# A nanobody interface with a DUF736 domain-containing protein

The target, a DUF736 domain-containing protein: MATIGTFTSNGNGFTGTVRTLALNAKAKLVRVENPSDKGPHFRIFAGNVELGAAWQKTAKDTERDYLSVKLDDPSFPAPIYATLIEVEGQEGLQLIWSRPNRD

The starting binder, a nanobody (VHH): QWQLVESGGGLVQAGGSLRLSCTASGFTVSSVYMGWYRQTAGNEREWVALIGLFGNLKYADSVKGRFTISRDNAKNTVYLQMNSLKPEDTAVYYCTAQRMSNYKSTDGIYWGQGTPVTVSS

Residues are numbered sequentially along each chain, not by an antibody scheme. The site lay mostly on the target's strands, where Phe14, Tyr66, Leu67, Leu84 and Leu93 formed a largely hydrophobic patch. It also included the acidic Glu63, Asp65 and Glu86 and the polar Ser9, Gln56 and Thr58.

All structures and binding changes were computed by a model, not measured. Each variant carried one edit to the binder, made on the best design so far and compared with it.

## The hydrophobic patch and its acidic neighbours

F54M replaced a CDR2 phenylalanine that lay against target Phe14, Asp65, Tyr66, Leu67, Leu84 and Leu93, with its backbone hydrogen-bonded to target Arg31. The edit greatly weakened predicted binding, and the model could not place the binder reliably. Methionine is hydrophobic, but its flexible chain probably could not stand in for a broad, flat ring.

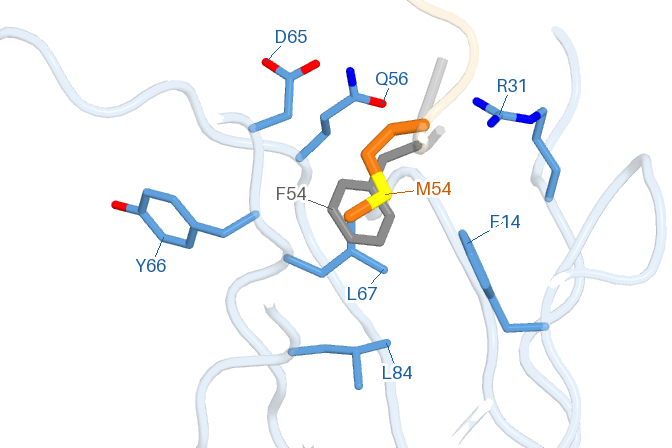
F54M near target Phe14, Tyr66, Leu67 and Leu84, with the old side chain gray, the new one orange and target residues blue. Here and below, any dashes link polar atoms that lie close in one sampled model; the discussion ignores those that don't recur across predictions.

F54S put a small polar group in place of the same ring on the hydrophobic patch. Per the model, binding moved sharply downward. No dependable structure emerged, but serine would presumably leave most of the patch uncovered.

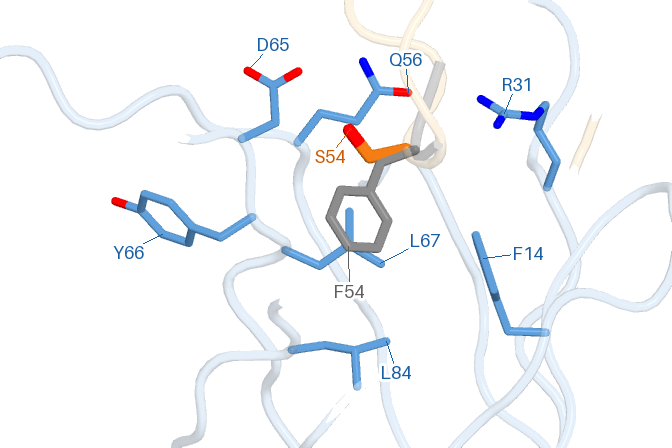
F54S laid onto the earlier design's pose, near target Phe14, Tyr66, Leu67 and Leu84.

K58Y changed a CDR2 lysine that formed a salt bridge with target Asp65 and a hydrogen bond to the backbone of target Glu63. Introducing it lowered predicted affinity and left the binding geometry uncertain. Tyrosine may have been too bulky to supply a substitute polar contact in this space.

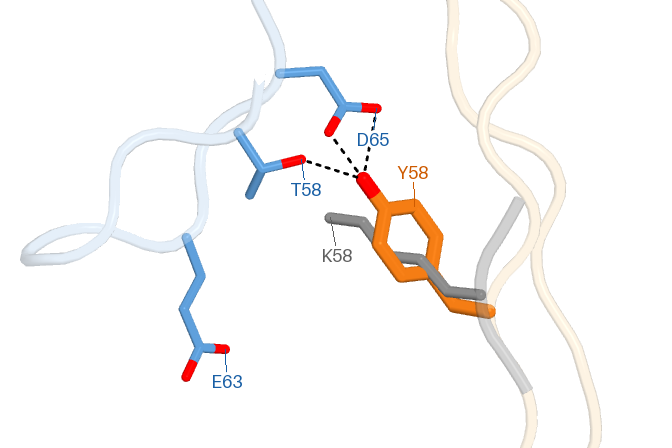
K58Y beside target Thr58, Glu63 and Asp65.

R99Y exchanged a CDR3 arginine that made a salt bridge with target Glu86. The edit weakened modelled binding. Loss of the charge pair is a plausible cause, although there was no trustworthy pose to confirm it.

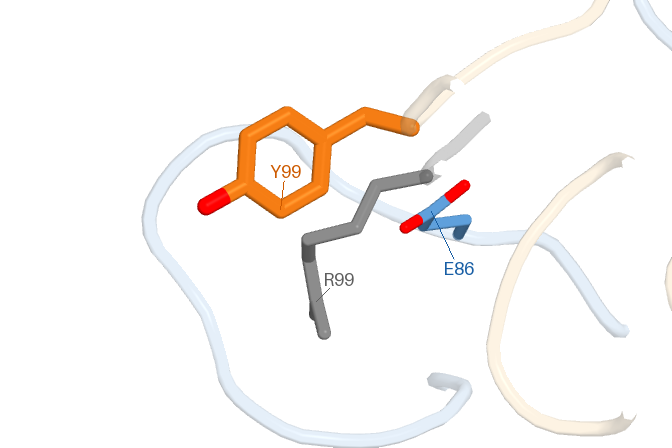
R99Y beside target Glu86.

## CDR1 and the neighbouring patch

S30N altered a CDR1 serine that hydrogen-bonded to target Ser9 and to the backbone of target Gly11, against which it also rested. Computed binding moved neither up nor down to any real extent. Asparagine kept only the Gly11 bond, and binder Lys104 lost its salt bridge to target Glu63. New contacts from binder Leu53 to target Phe14 and from binder Ser101 to target Glu86 may have compensated.

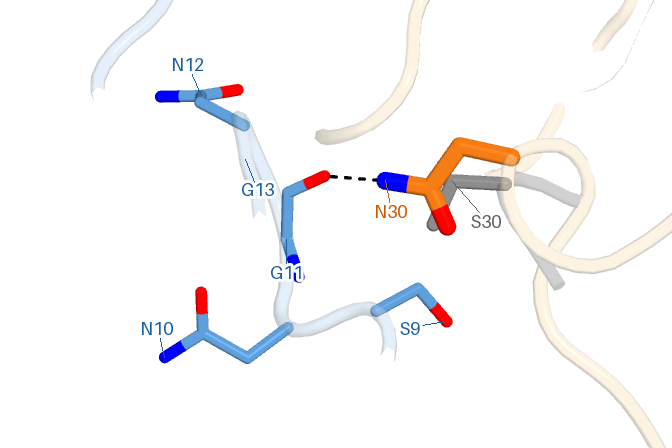
S30N beside target Ser9, Asn10 and Gly11.

S31T added a methyl group to a CDR1 residue that only grazed target Ser9. Introducing it kept predicted affinity about level. Threonine just reached target Glu86, suggesting a peripheral position. Elsewhere, binder Met100 met target Arg64, while binder Asn56 lost its hydrogen bond to target Thr58.

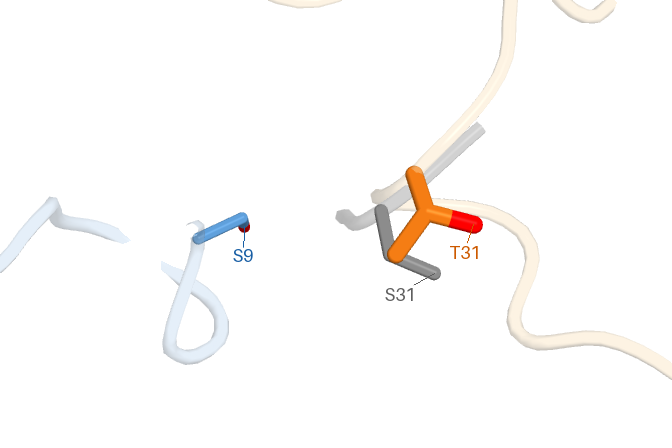
S31T beside target Ser9.

F54Q substituted an amide for the ring covering the target's hydrophobic patch. The edit severely weakened predicted binding, and the model settled on no clear arrangement. Glutamine reaches farther than serine but is likewise polar and nonaromatic, probably a poor match for this surface.

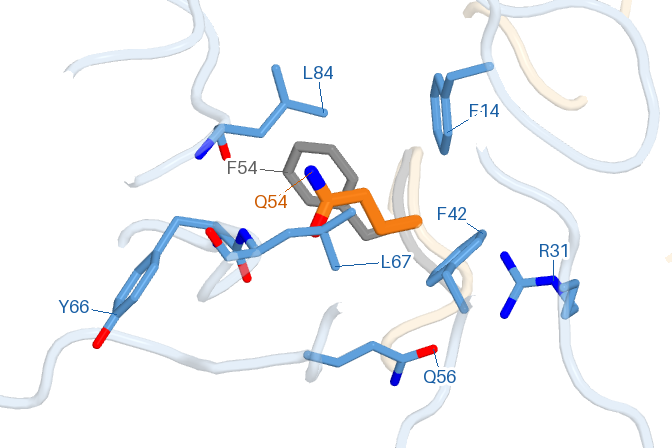
F54Q laid onto the earlier design's pose, near target Phe14, Phe42, Tyr66 and Leu67.

## The polar rim

Y103R placed a positive charge in CDR3, where tyrosine had brushed target Glu63. Per the model, binding stayed about where it was. Arginine lay against Glu63 and formed a salt bridge with it, but among other rearrangements, binder Lys58 and Asn56 lost their hydrogen bonds to target Glu63 and Thr58, respectively. Gains and losses may have cancelled.

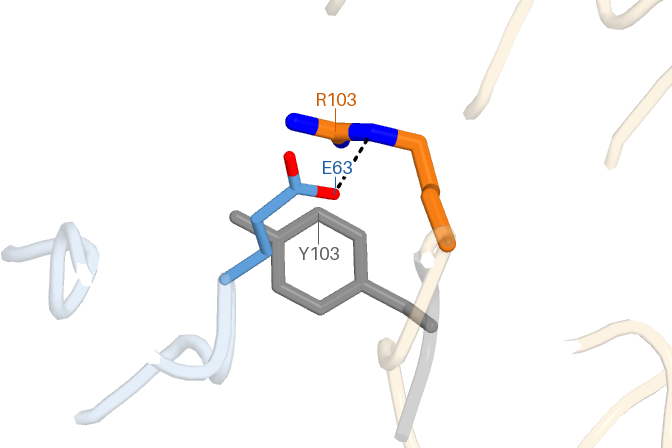
Y103R beside target Glu63, with the old binder laid onto the new pose.

S30G removed the side chain of the serine that contacted target Ser9 and Gly11. The binder roughly kept its predicted affinity. Glycine hydrogen-bonded to Ser9 through its backbone, suggesting that the serine hydroxyl was dispensable.

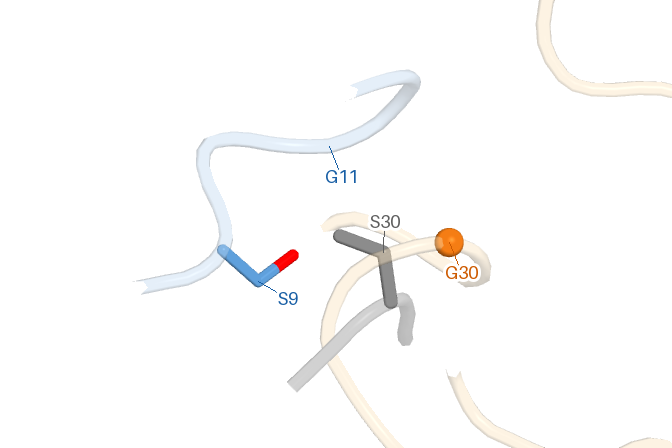
S30G beside target Ser9 and Gly11.

K58H put an imidazole ring in place of the lysine that engaged target Asp65 and the Glu63 backbone. The edit improved predicted binding and was carried forward, displacing the starting sequence as the best design so far. Histidine rested against target Thr58 and hydrogen-bonded to Asp65. A salt bridge was apparently unnecessary here, and the compact polar ring probably fitted where tyrosine's larger one had not.

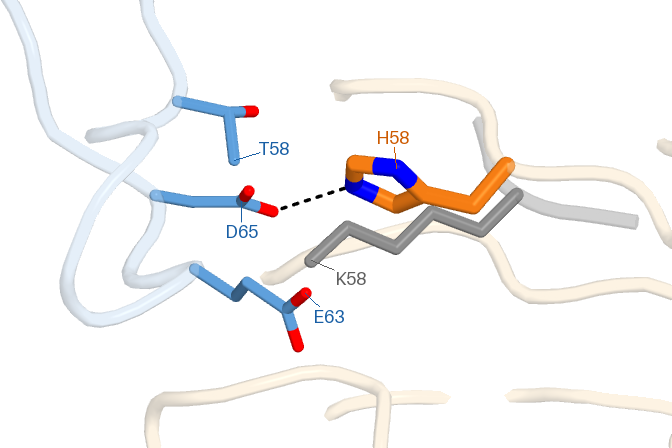
K58H beside target Thr58, Glu63 and Asp65.

M100G, made on the His58 design, removed a CDR3 side chain that had only marginal contact with target Glu86. Modelled binding moved little in either direction. The glycine backbone hydrogen-bonded to Glu86, and binder Tyr33 gained a hydrogen bond to target Asp65. The methionine side chain seemed to contribute little in this setting.

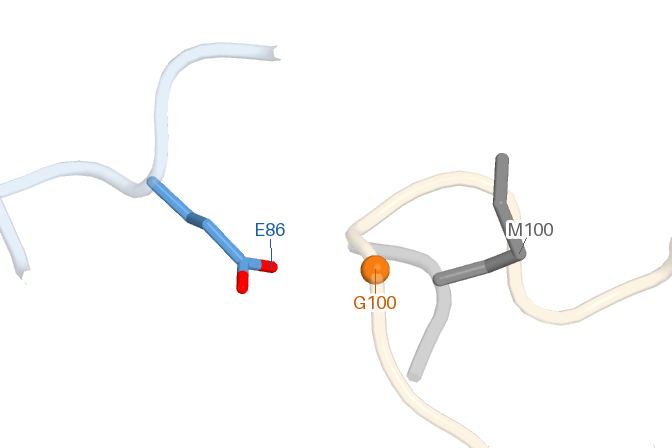
M100G beside target Glu86.

S30Q lengthened the residue that hydrogen-bonded to target Ser9 and the Gly11 backbone. Introducing it left expected affinity much the same. Glutamine kept the Gly11 bond and leaned on Ser9, while binder Leu53 traded contact with target Leu93 for Glu86. Position 30 appeared tolerant of different sizes.

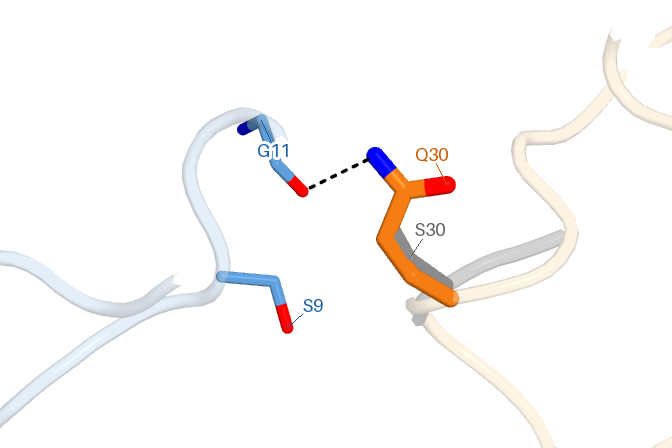
S30Q beside target Ser9 and Gly11.

## The surface around target Asp65 and Glu86

N56D gave a negative charge to a CDR2 residue that touched target Gln56 and Asp65 and hydrogen-bonded to target Thr58 and the Lys57 backbone. The edit weakened predicted binding, and the binder shifted. Aspartate hydrogen-bonded to Gln56 but sat close to Asp65, which lost its bond to binder His58. Charge repulsion and the missing amide donor probably outweighed new hydrogen bonds from binder Ser31 and Tyr33.

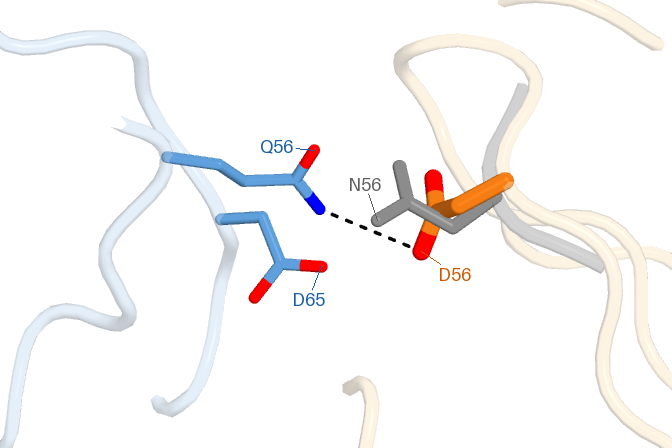
N56D beside target Gln56 and Asp65, with the old binder laid onto the new pose.

F54Y added a hydroxyl to the ring on the hydrophobic patch, which by now also touched target Ile85. Per the model, binding moved downward. Tyrosine kept most contacts and hydrogen-bonded to the backbone of target Glu86, but no longer met target Leu84 or Ile85. Accommodating the hydroxyl probably disturbed the fit, while the retained ring may explain why the loss was smaller than with methionine, serine or glutamine.

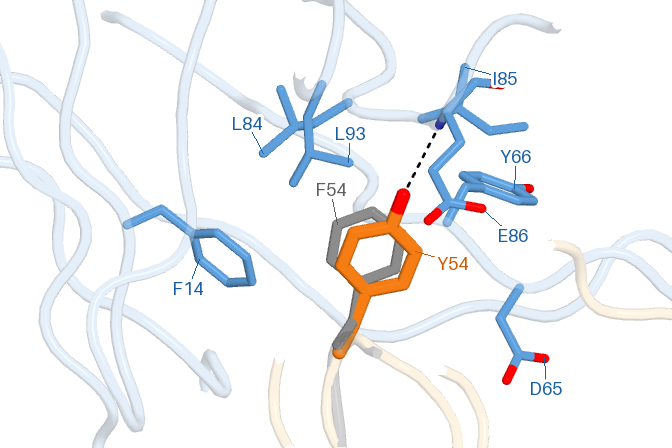
F54Y among target Phe14, Leu84, Ile85, Glu86 and Leu93.

N56Y put an aromatic ring in place of the amide bonded to target Lys57 and Thr58. Introducing it lowered predicted affinity substantially, with no reliable placement of the binder. Tyrosine was probably too large to reproduce asparagine's close hydrogen bonding along the target strand.

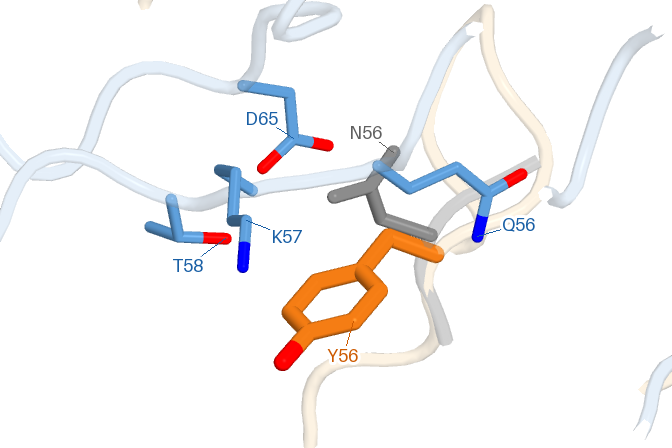
N56Y beside target Gln56, Lys57, Thr58 and Asp65.

V32K changed a CDR1 valine that had no consistent contact with the target. The edit had essentially no effect on computed binding. Lysine found no lasting partner either, which probably explains why its charge brought no benefit at this acidic site.

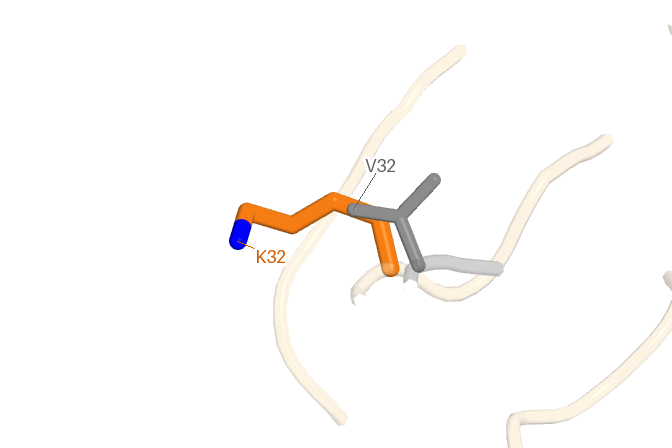
V32K, with no target residue close enough to be drawn.

G52R introduced a long, charged side chain at a CDR2 glycine that lightly contacted target Asp65. Modelled binding moved steeply downward, and the structure of the complex was uncertain. Despite the nearby acid, there may have been no room for arginine, or the loop may have needed glycine's backbone freedom.

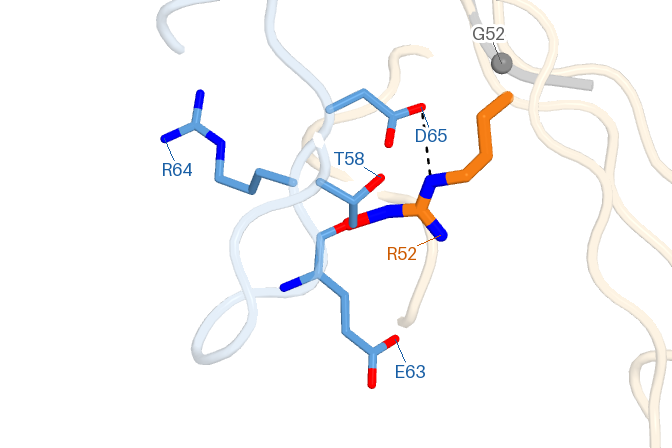
G52R near target Thr58, Glu63, Arg64 and Asp65.

Y33H replaced a CDR1 tyrosine that rested on target Asp65. Introducing it raised predicted affinity, and the edit was kept. Histidine lay against target Glu86 and hydrogen-bonded to it, while binder Leu53 gained contacts with target Phe14 and Glu86. The smaller ring may have both suited the carboxylate and let CDR2 settle more closely.

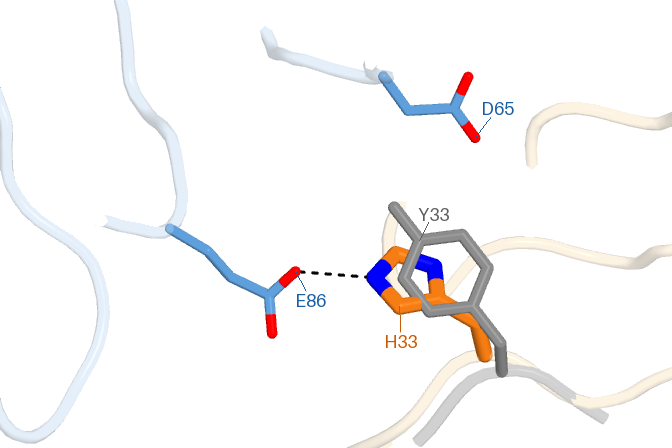
Y33H beside target Asp65 and Glu86.

## The interface as a whole

The best design overall carried Y33H + K58H and was predicted to bind far better than the starting nanobody, with a confidently modelled interface.

Its sequence: QWQLVESGGGLVQAGGSLRLSCTASGFTVSSVHMGWYRQTAGNEREWVALIGLFGNLHYADSVKGRFTISRDNAKNTVYLQMNSLKPEDTAVYYCTAQRMSNYKSTDGIYWGQGTPVTVSS

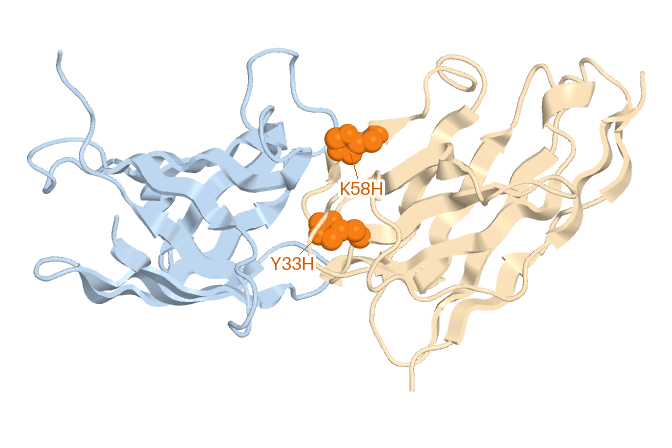
The final complex, with the target pale blue, the binder pale orange and the side chains changed by Y33H + K58H as orange spheres.

The predictions favored a binder anchored through CDR2, with Phe54 on the target's hydrophobic patch and Leu53 alongside it. Every replacement tried for Phe54 did worse, even tyrosine. Binder position 56 favored asparagine's small neutral amide over an acid or a large ring, and position 52 favored glycine over arginine.

Around this anchor, the model preferred compact hydrogen-bonding rings facing the acids: binder His58 at target Asp65 and binder His33 at target Glu86, each ahead of tyrosine. It also preferred arginine to tyrosine at binder position 99, although the original salt bridge was absent from the final interface. Binder positions 30, 31, 32, 100 and 103 tolerated the edits tried without benefiting.

For this target, the predictions thus favored preserving the phenylalanine anchor and meeting the acidic rim with well-fitted polar groups. They argued against negative charge beside target Asp65, against bulky side chains at binder positions 52, 56 and 58, and against relying on added positive charge alone.